# Fitting an antibody to the helices of a TNase-like protein

How can an antibody cover greasy patches without stranding the charged groups between them? This site on a bacterial TNase-like domain-containing protein posed that problem, with alanine, valine and phenylalanine lying among arginines and acids along its helices and loops. All structures and effects on binding described here came from computational prediction, not laboratory tests.

Target sequence: MDGRGLGAFVERVSDGDTLELVYSLEFGIVRRARARLIGVDTAETFGRAPGSTERVDGERQAAFVRDWVAAGVTPPRQAWPFVALVHGADKYGRDLVDLVRVRDGRSLVADLVAAFPSVAQGARLAGSG

Starting antibody Fv: VH: QVQLQQSGAELVKPGASVKLSCKASGYFTDDAHFYWVKQRPGQGLEWIGEIFNSKDYANFNEKFKSKATLTVDKSSSTAYMQLSSLTSEDSAVYYCTRGPPAAYWGQGTLVTVSA VL: DIQMTQSPASLSVSVGETVTITCRASENINNQVAWYQQKQGKSPQLLVYATSKLGDGVPSRFSGSGSGTQYSLKINSLQSEDFGSYYCQHYFNTPFTFGGGTKLEIK

Computed backbone of the complex, before any changes:
């Protein structure tokens, strides 16, 4: 099914593919959700040695996502600066999402994959050799 | 949005050290990392190194590894670069930035090393 | 280290012309290239990243293209505020080296 668009605010970027969101629902209801970016797998930072390649890559990817989100909340402030496109949930209760930035229509997944092609699911296997 | 405010110009003698600062303000600034760029008068840009705010880990261009020391103060969202054993070759404008890609740049700090 | 060879080193052009600046990387950088504009006495500003993605607020007369080792920045219908220096930078691995720059002067 096509992703459903919900007005969204980003409370936290946990790592490059994991976010804490607040959605605007019908009838003035808001919902907090843990979300994972659909179709990407950023490098892992938790449990990795400081300065390791995987840790450094993961921190750069997370920093990109944080800066991407920050650019979307330029004054005047909107209550819902993003549209979350929700594509279901995983077995751990995280929504599978992309974010669209309201001010310019850009997709987070698209911009992240463009900036760091290795984060696309399956890309690391395709590039092995 | 993010803004980067750098410390003011420095006039120093050869052999001295100087410590430059870069304060970030805006969203998510306590989790962001910084990198530094050198530009000598009339010349291009050189990448110096980076520091990861969350872990205080620094990574350097080999050219600058013995020249620059990077630190961060998370409580004030301020990155620091100390340049040691200054020579005339260190006279430059020094920029702090976020990235890569570097979407946000400080205004630059001019360092002049003069006998 | 990956070297970025930028050309031309300088251009003298008129308002309204179209300009192309190129960068060649010494090895494949997988589209991880950015372009910056620096006006005299000012900080660099991001124009393009990921080869072709425009930076925030950048006019559409700027565009980037390329792949592998060959990359270009194009400025359509040059305006007087576009003079200054332009730099490419790869961010594939450290160090994140810059091209040598292109000084764009108004004829």

Numbering is sequential along each chain. Each design was compared with its parent, the best design up to that point.

## The heavy-chain H1 and H2 loops

Introduced together, heavy-chain A32→S and Y57→V gave an improved predicted affinity. Position 32 made no lasting target contact before or after. Y57 had rested against target G51 and V56, whereas valine met P50 and G51. A compact side chain may have suited that loop, though neither mutation was tested alone. Both were carried forward.

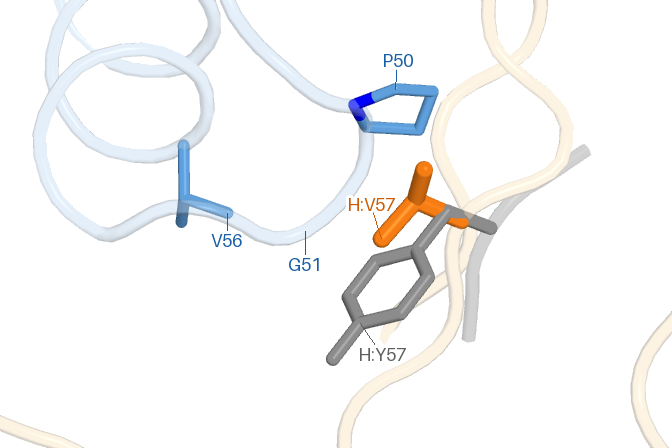
Heavy-chain Y57→V near target P50, G51 and V56, with the old side chain gray, the new one orange and target residues blue. Each close-up shows one of several predicted models, with close polar atoms joined by dashes; the text counts only contacts that most of the models share.

Carrying heavy-chain D31→N and light-chain N30→I, the binder was greatly impaired in predicted binding. D31 had lain against target R66 and hydrogen-bonded to its backbone, while N30 touched target P117. The variant could not be placed reliably. Removing a negative charge beside an arginine was one plausible cause.

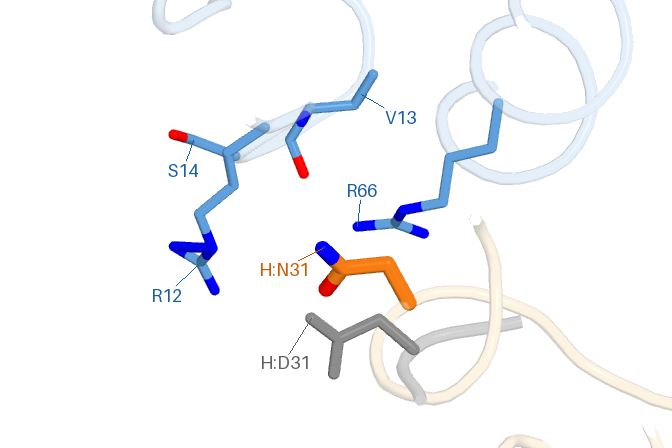
Heavy-chain D31→N, overlaid on the parent's pose, near target R12, V13, S14 and R66.

Heavy-chain Y27→G with light-chain D56→N, set against the parent, left the parent far ahead in modelled binding. Y27 had covered target F9, V69, A70 and V73 and hydrogen-bonded to the backbone of V10, and glycine had no side chain to do either job. Neutralizing D56 might have eased repulsion from target D104, but no dependable pose emerged.

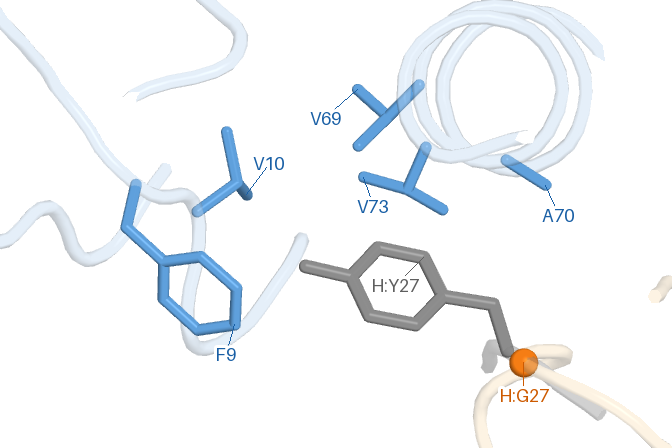
Heavy-chain Y27→G, overlaid on the parent's pose, near target F9, V10, V69, A70 and V73.

The heavy-chain Y27→F and light-chain D56→I mutations badly hurt predicted binding, again leaving the pose uncertain. Phenylalanine kept the ring but lacked the hydroxyl that presumably reached target V10. Since both Y27 variants also lost D56, either position could have been responsible.

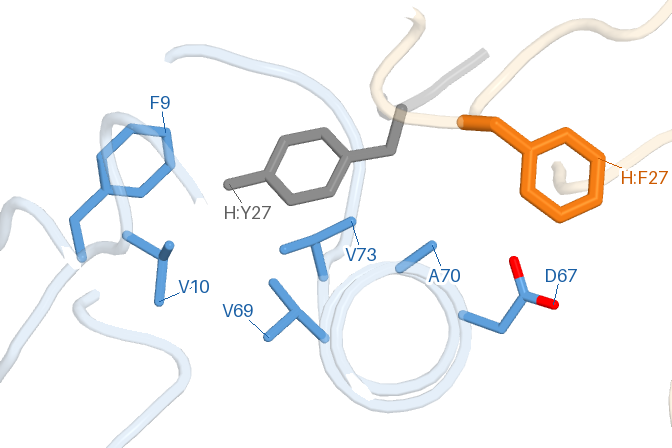
Heavy-chain Y27→F near target F9, V10, D67, V69, A70 and V73.

Introducing heavy-chain F28→T and K55→S sharply lowered the computed affinity. F28 had spanned target V10 through V13, R66 and V69, a surface probably too broad for threonine. K55 had touched target R55 and E59. The model found no convincing placement for the variant.

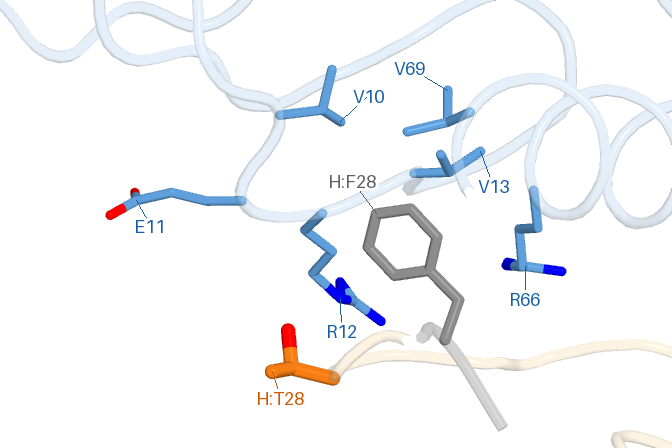
Heavy-chain F28→T, overlaid on the parent's pose, near target V10 through V13, R66 and V69.

## The heavy-chain loops along the central helix

Heavy-chain K55→S and P101→I gave a greatly improved predicted affinity. Serine removed a positive charge from beside target R55 and touched P50 instead. Isoleucine, like the proline before it, lay against target F64. Heavy-chain P100 gained contact with target F116, and light-chain Y91 a hydrogen bond to the A115 backbone, although heavy-chain Q1 and F28 lost contacts. Less repulsion and a better hydrophobic fit could both have contributed. This became the parent, and its success cast suspicion on F28→T in the preceding design.

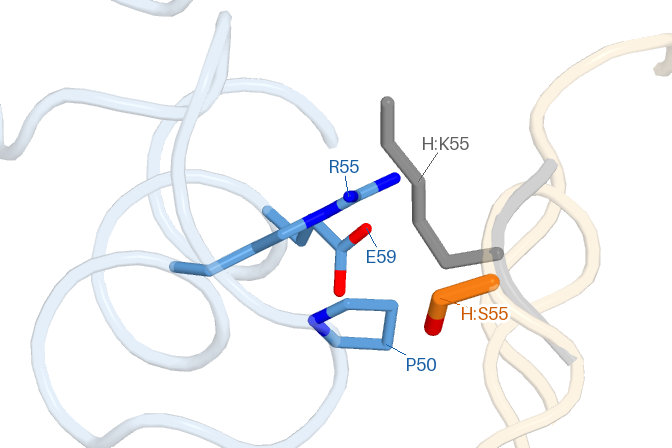
Heavy-chain K55→S near target P50, R55 and E59.

With heavy-chain F28→S and F52→Y, the binder was severely impaired in modelled binding and had no trustworthy pose. Serine removed the ring that had met target R66 and V69. Tyrosine added a hydroxyl where F52 had fitted against target V56, E59 and R60, perhaps with no room to spare.

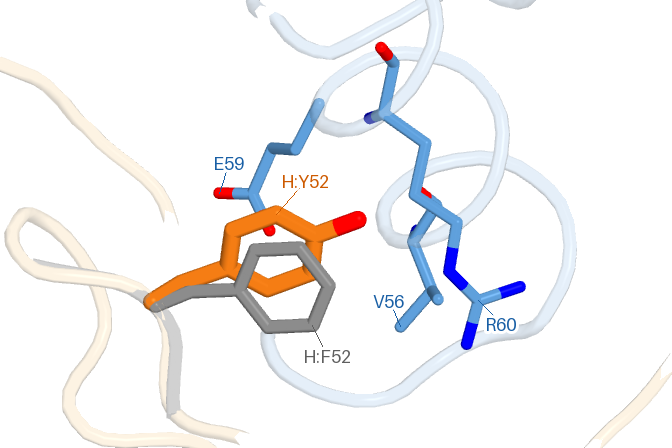
Heavy-chain F52→Y, overlaid on the parent's pose, near target V56, E59 and R60.

Between heavy-chain F28→T plus V57→Y and the parent, the predicted advantage went to the parent. Threonine lost F28's contacts with target R66 and V69. The restored tyrosine kept target P50 and G51 and added V56, but that extra contact did not rescue the design.

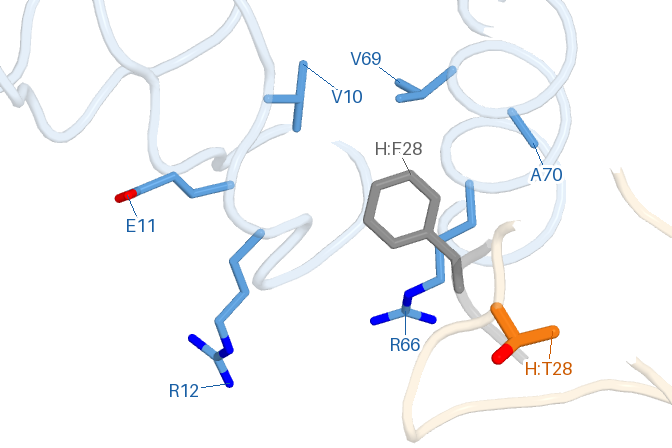
Heavy-chain F28→T near target V10, E11, R12, R66, V69 and A70.

The heavy-chain I101→V and Y104→R mutations were predicted to hurt binding greatly. Valine still reached target F64. Y104 had leaned against target D67, but arginine formed no salt bridge there and only grazed A71. Opposite charge alone apparently did not replace a well-placed ring, though the smaller valine may also have mattered.

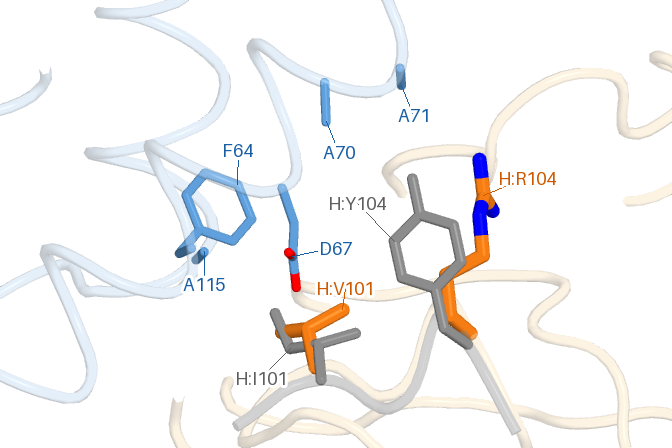
Heavy-chain I101→V and Y104→R near target F64, D67, A70, A71 and A115.

## The light-chain face and neighboring heavy-chain residues

Introducing heavy-chain G99→Y and light-chain A50→F steeply lowered the expected affinity. G99 had just brushed target A63 and D67, and A50 had sat against target A114. Large rings may have crowded these spaces, but without a reliable pose that remained an inference.

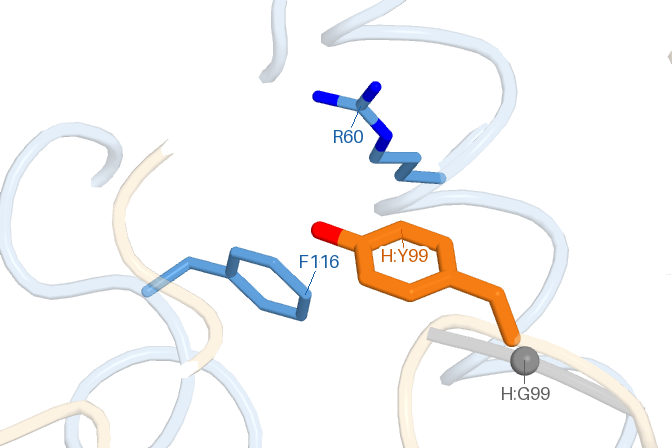
Heavy-chain G99→Y, overlaid on the parent's pose, near target R60 and F116.

Light-chain D56→K and Y91→R gave a severely compromised predicted affinity and no credible pose. Although near target D104, D56 had formed a salt bridge with target R101 and touched A71. Lysine would have put like charge beside that arginine, while replacing Y91 endangered its hydrogen bond to the target's A115 backbone.

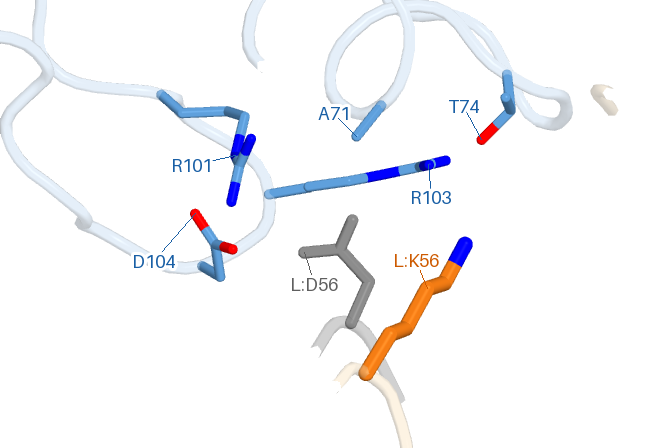
Light-chain D56→K near target A71, T74, R101, R103 and D104.

Carrying heavy-chain H33→F and light-chain Y49→Q, the binder fell far below the parent in predicted binding. Phenylalanine kept histidine's contact with target R60 and added A63. The framework residue Y49 had covered target F64 and A115 and hydrogen-bonded to R106, whereas glutamine merely skimmed F64. Salt bridges from heavy-chain D31 to target R66 and light-chain K53 to target D111 also vanished. Lost aromatic coverage was a plausible contributor.

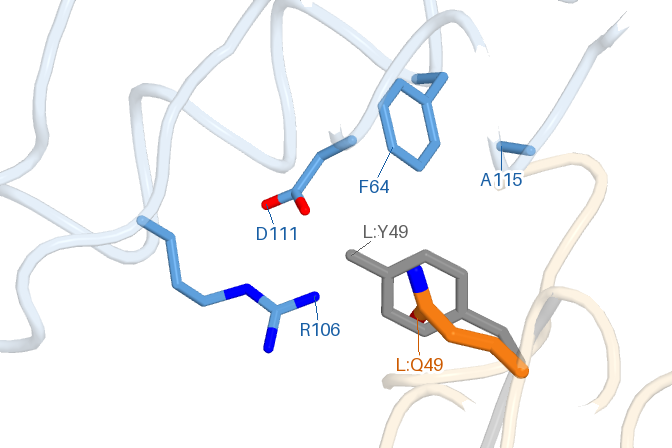
Light-chain Y49→Q near target F64, R106, D111 and A115.

Light-chain N30→S with L54→G roughly tied with the parent in computed binding. Serine touched target P117 more lightly, and heavy-chain S55 lost contact with target P50. Position 54 still hydrogen-bonded to target R106 through its own backbone, which probably explained why the leucine was dispensable. The parent was retained.

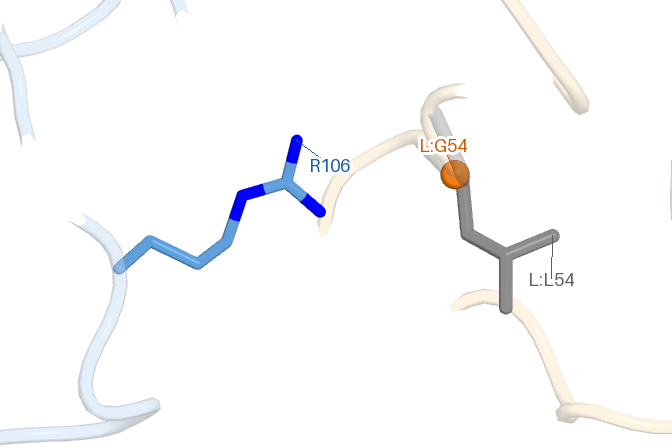
Light-chain L54→G near target R106.

The heavy-chain H33→A and light-chain K53→I mutations helped predicted binding. Alanine gave up target R60 and only brushed A63. Isoleucine traded lysine's salt bridge with target D111 for simple contact and lost A114, while light-chain Y49 and L54 lost their hydrogen bonds to target R106. Meanwhile, heavy-chain Y27 regained target V69 and its bond to V10, and F28 reached R12. The local losses did not explain the improvement, which may have reflected a resettled interface. Both mutations were kept.

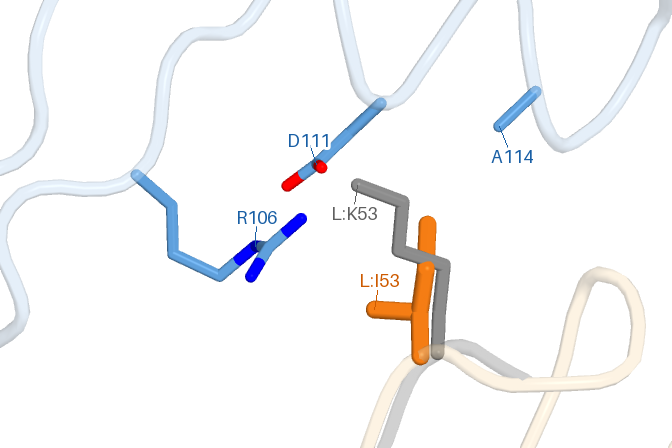
Light-chain K53→I near target R106, D111 and A114.

## The heavy-chain contacts around target E59 and D67

Introducing heavy-chain S55→Q and Y104→L greatly lowered the modelled affinity. In this parent, S55 had hydrogen-bonded to target E59, but the longer glutamine met P50 and R55 instead. Leucine lost Y104's contact with target D67. Light-chain contacts around target A115 and F116 shifted too, so no single loss could be blamed.

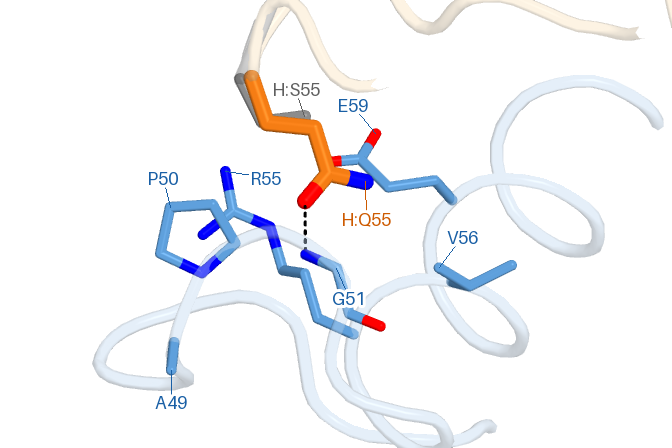
Heavy-chain S55→Q near target A49, P50, G51, R55, V56 and E59.

Heavy-chain F28→Y and R98→Y gave a much weaker predicted affinity. Y98 scarcely reached target D67, with which arginine had formed a salt bridge. Y28 left target R12, V13 and R66 and took over Y27's contacts with V10, V69 and A70, seemingly displacing its neighbor. New contacts from heavy-chain P100 to target A63 and F64 did not compensate.

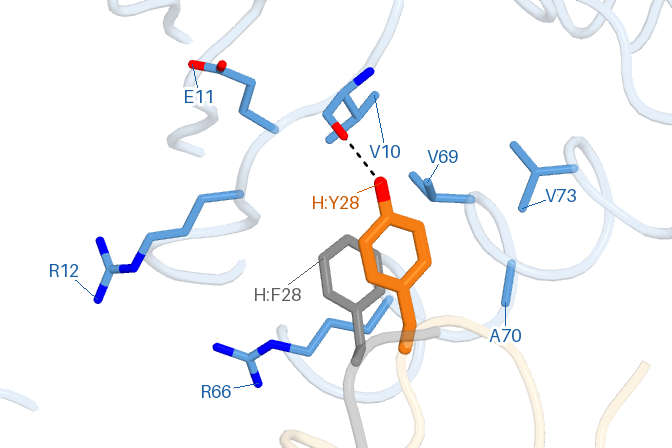
Heavy-chain F28→Y near target V10, E11, R12, R66, V69, A70 and V73.

## The assembled interface

The best design combined heavy-chain A32→S, H33→A, K55→S, Y57→V and P101→I with light-chain K53→I. It was predicted to bind far better than the starting antibody, with a confidently modelled interface.

Final sequence: VH: QVQLQQSGAELVKPGASVKLSCKASGYFTDDSAFYWVKQRPGQGLEWIGEIFNSSDVANFNEKFKSKATLTVDKSSSTAYMQLSSLTSEDSAVYYCTRGPIAAYWGQGTLVTVSA VL: DIQMTQSPASLSVSVGETVTITCRASENINNQVAWYQQKQGKSPQLLVYATSILGDGVPSRFSGSGSGTQYSLKINSLQSEDFGSYYCQHYFNTPFTFGGGTKLEIK

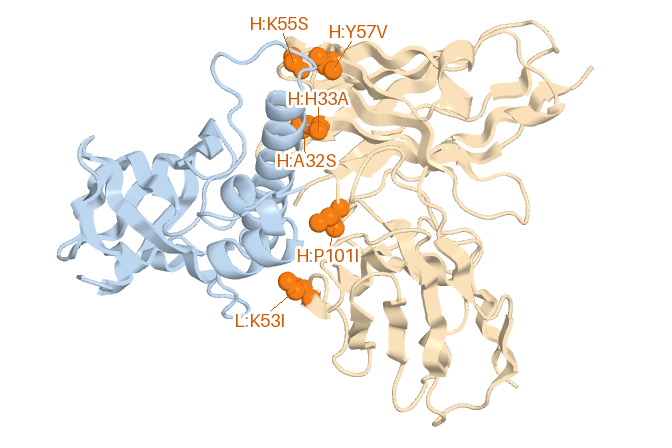
The final complex, with the target pale blue, the binder pale orange and side chains that differ from the start as orange spheres.

Because mutations came in pairs, the preferences of single positions remained inferences. The predictions favored aromatic coverage: heavy-chain Y27 and F28 around target V69, heavy-chain F52 beside V56, heavy-chain Y104 against D67, and light-chain Y49 and Y91 around A115. Hydrophobic heavy-chain I101 suited target F64, while compact heavy-chain S55 and V57 suited E59 and the P50 loop.

The favored design also paired heavy-chain E50, D31 and R98 with target R60, R66 and D67, respectively, and light-chain D56 with target R103. A salt bridge to target D111 appeared dispensable. The predictions argued against replacing those rings, removing the acids at heavy-chain 31 or light-chain 56, placing positive charge beside target R55, and adding bulk at heavy-chain 99 and light-chain 50.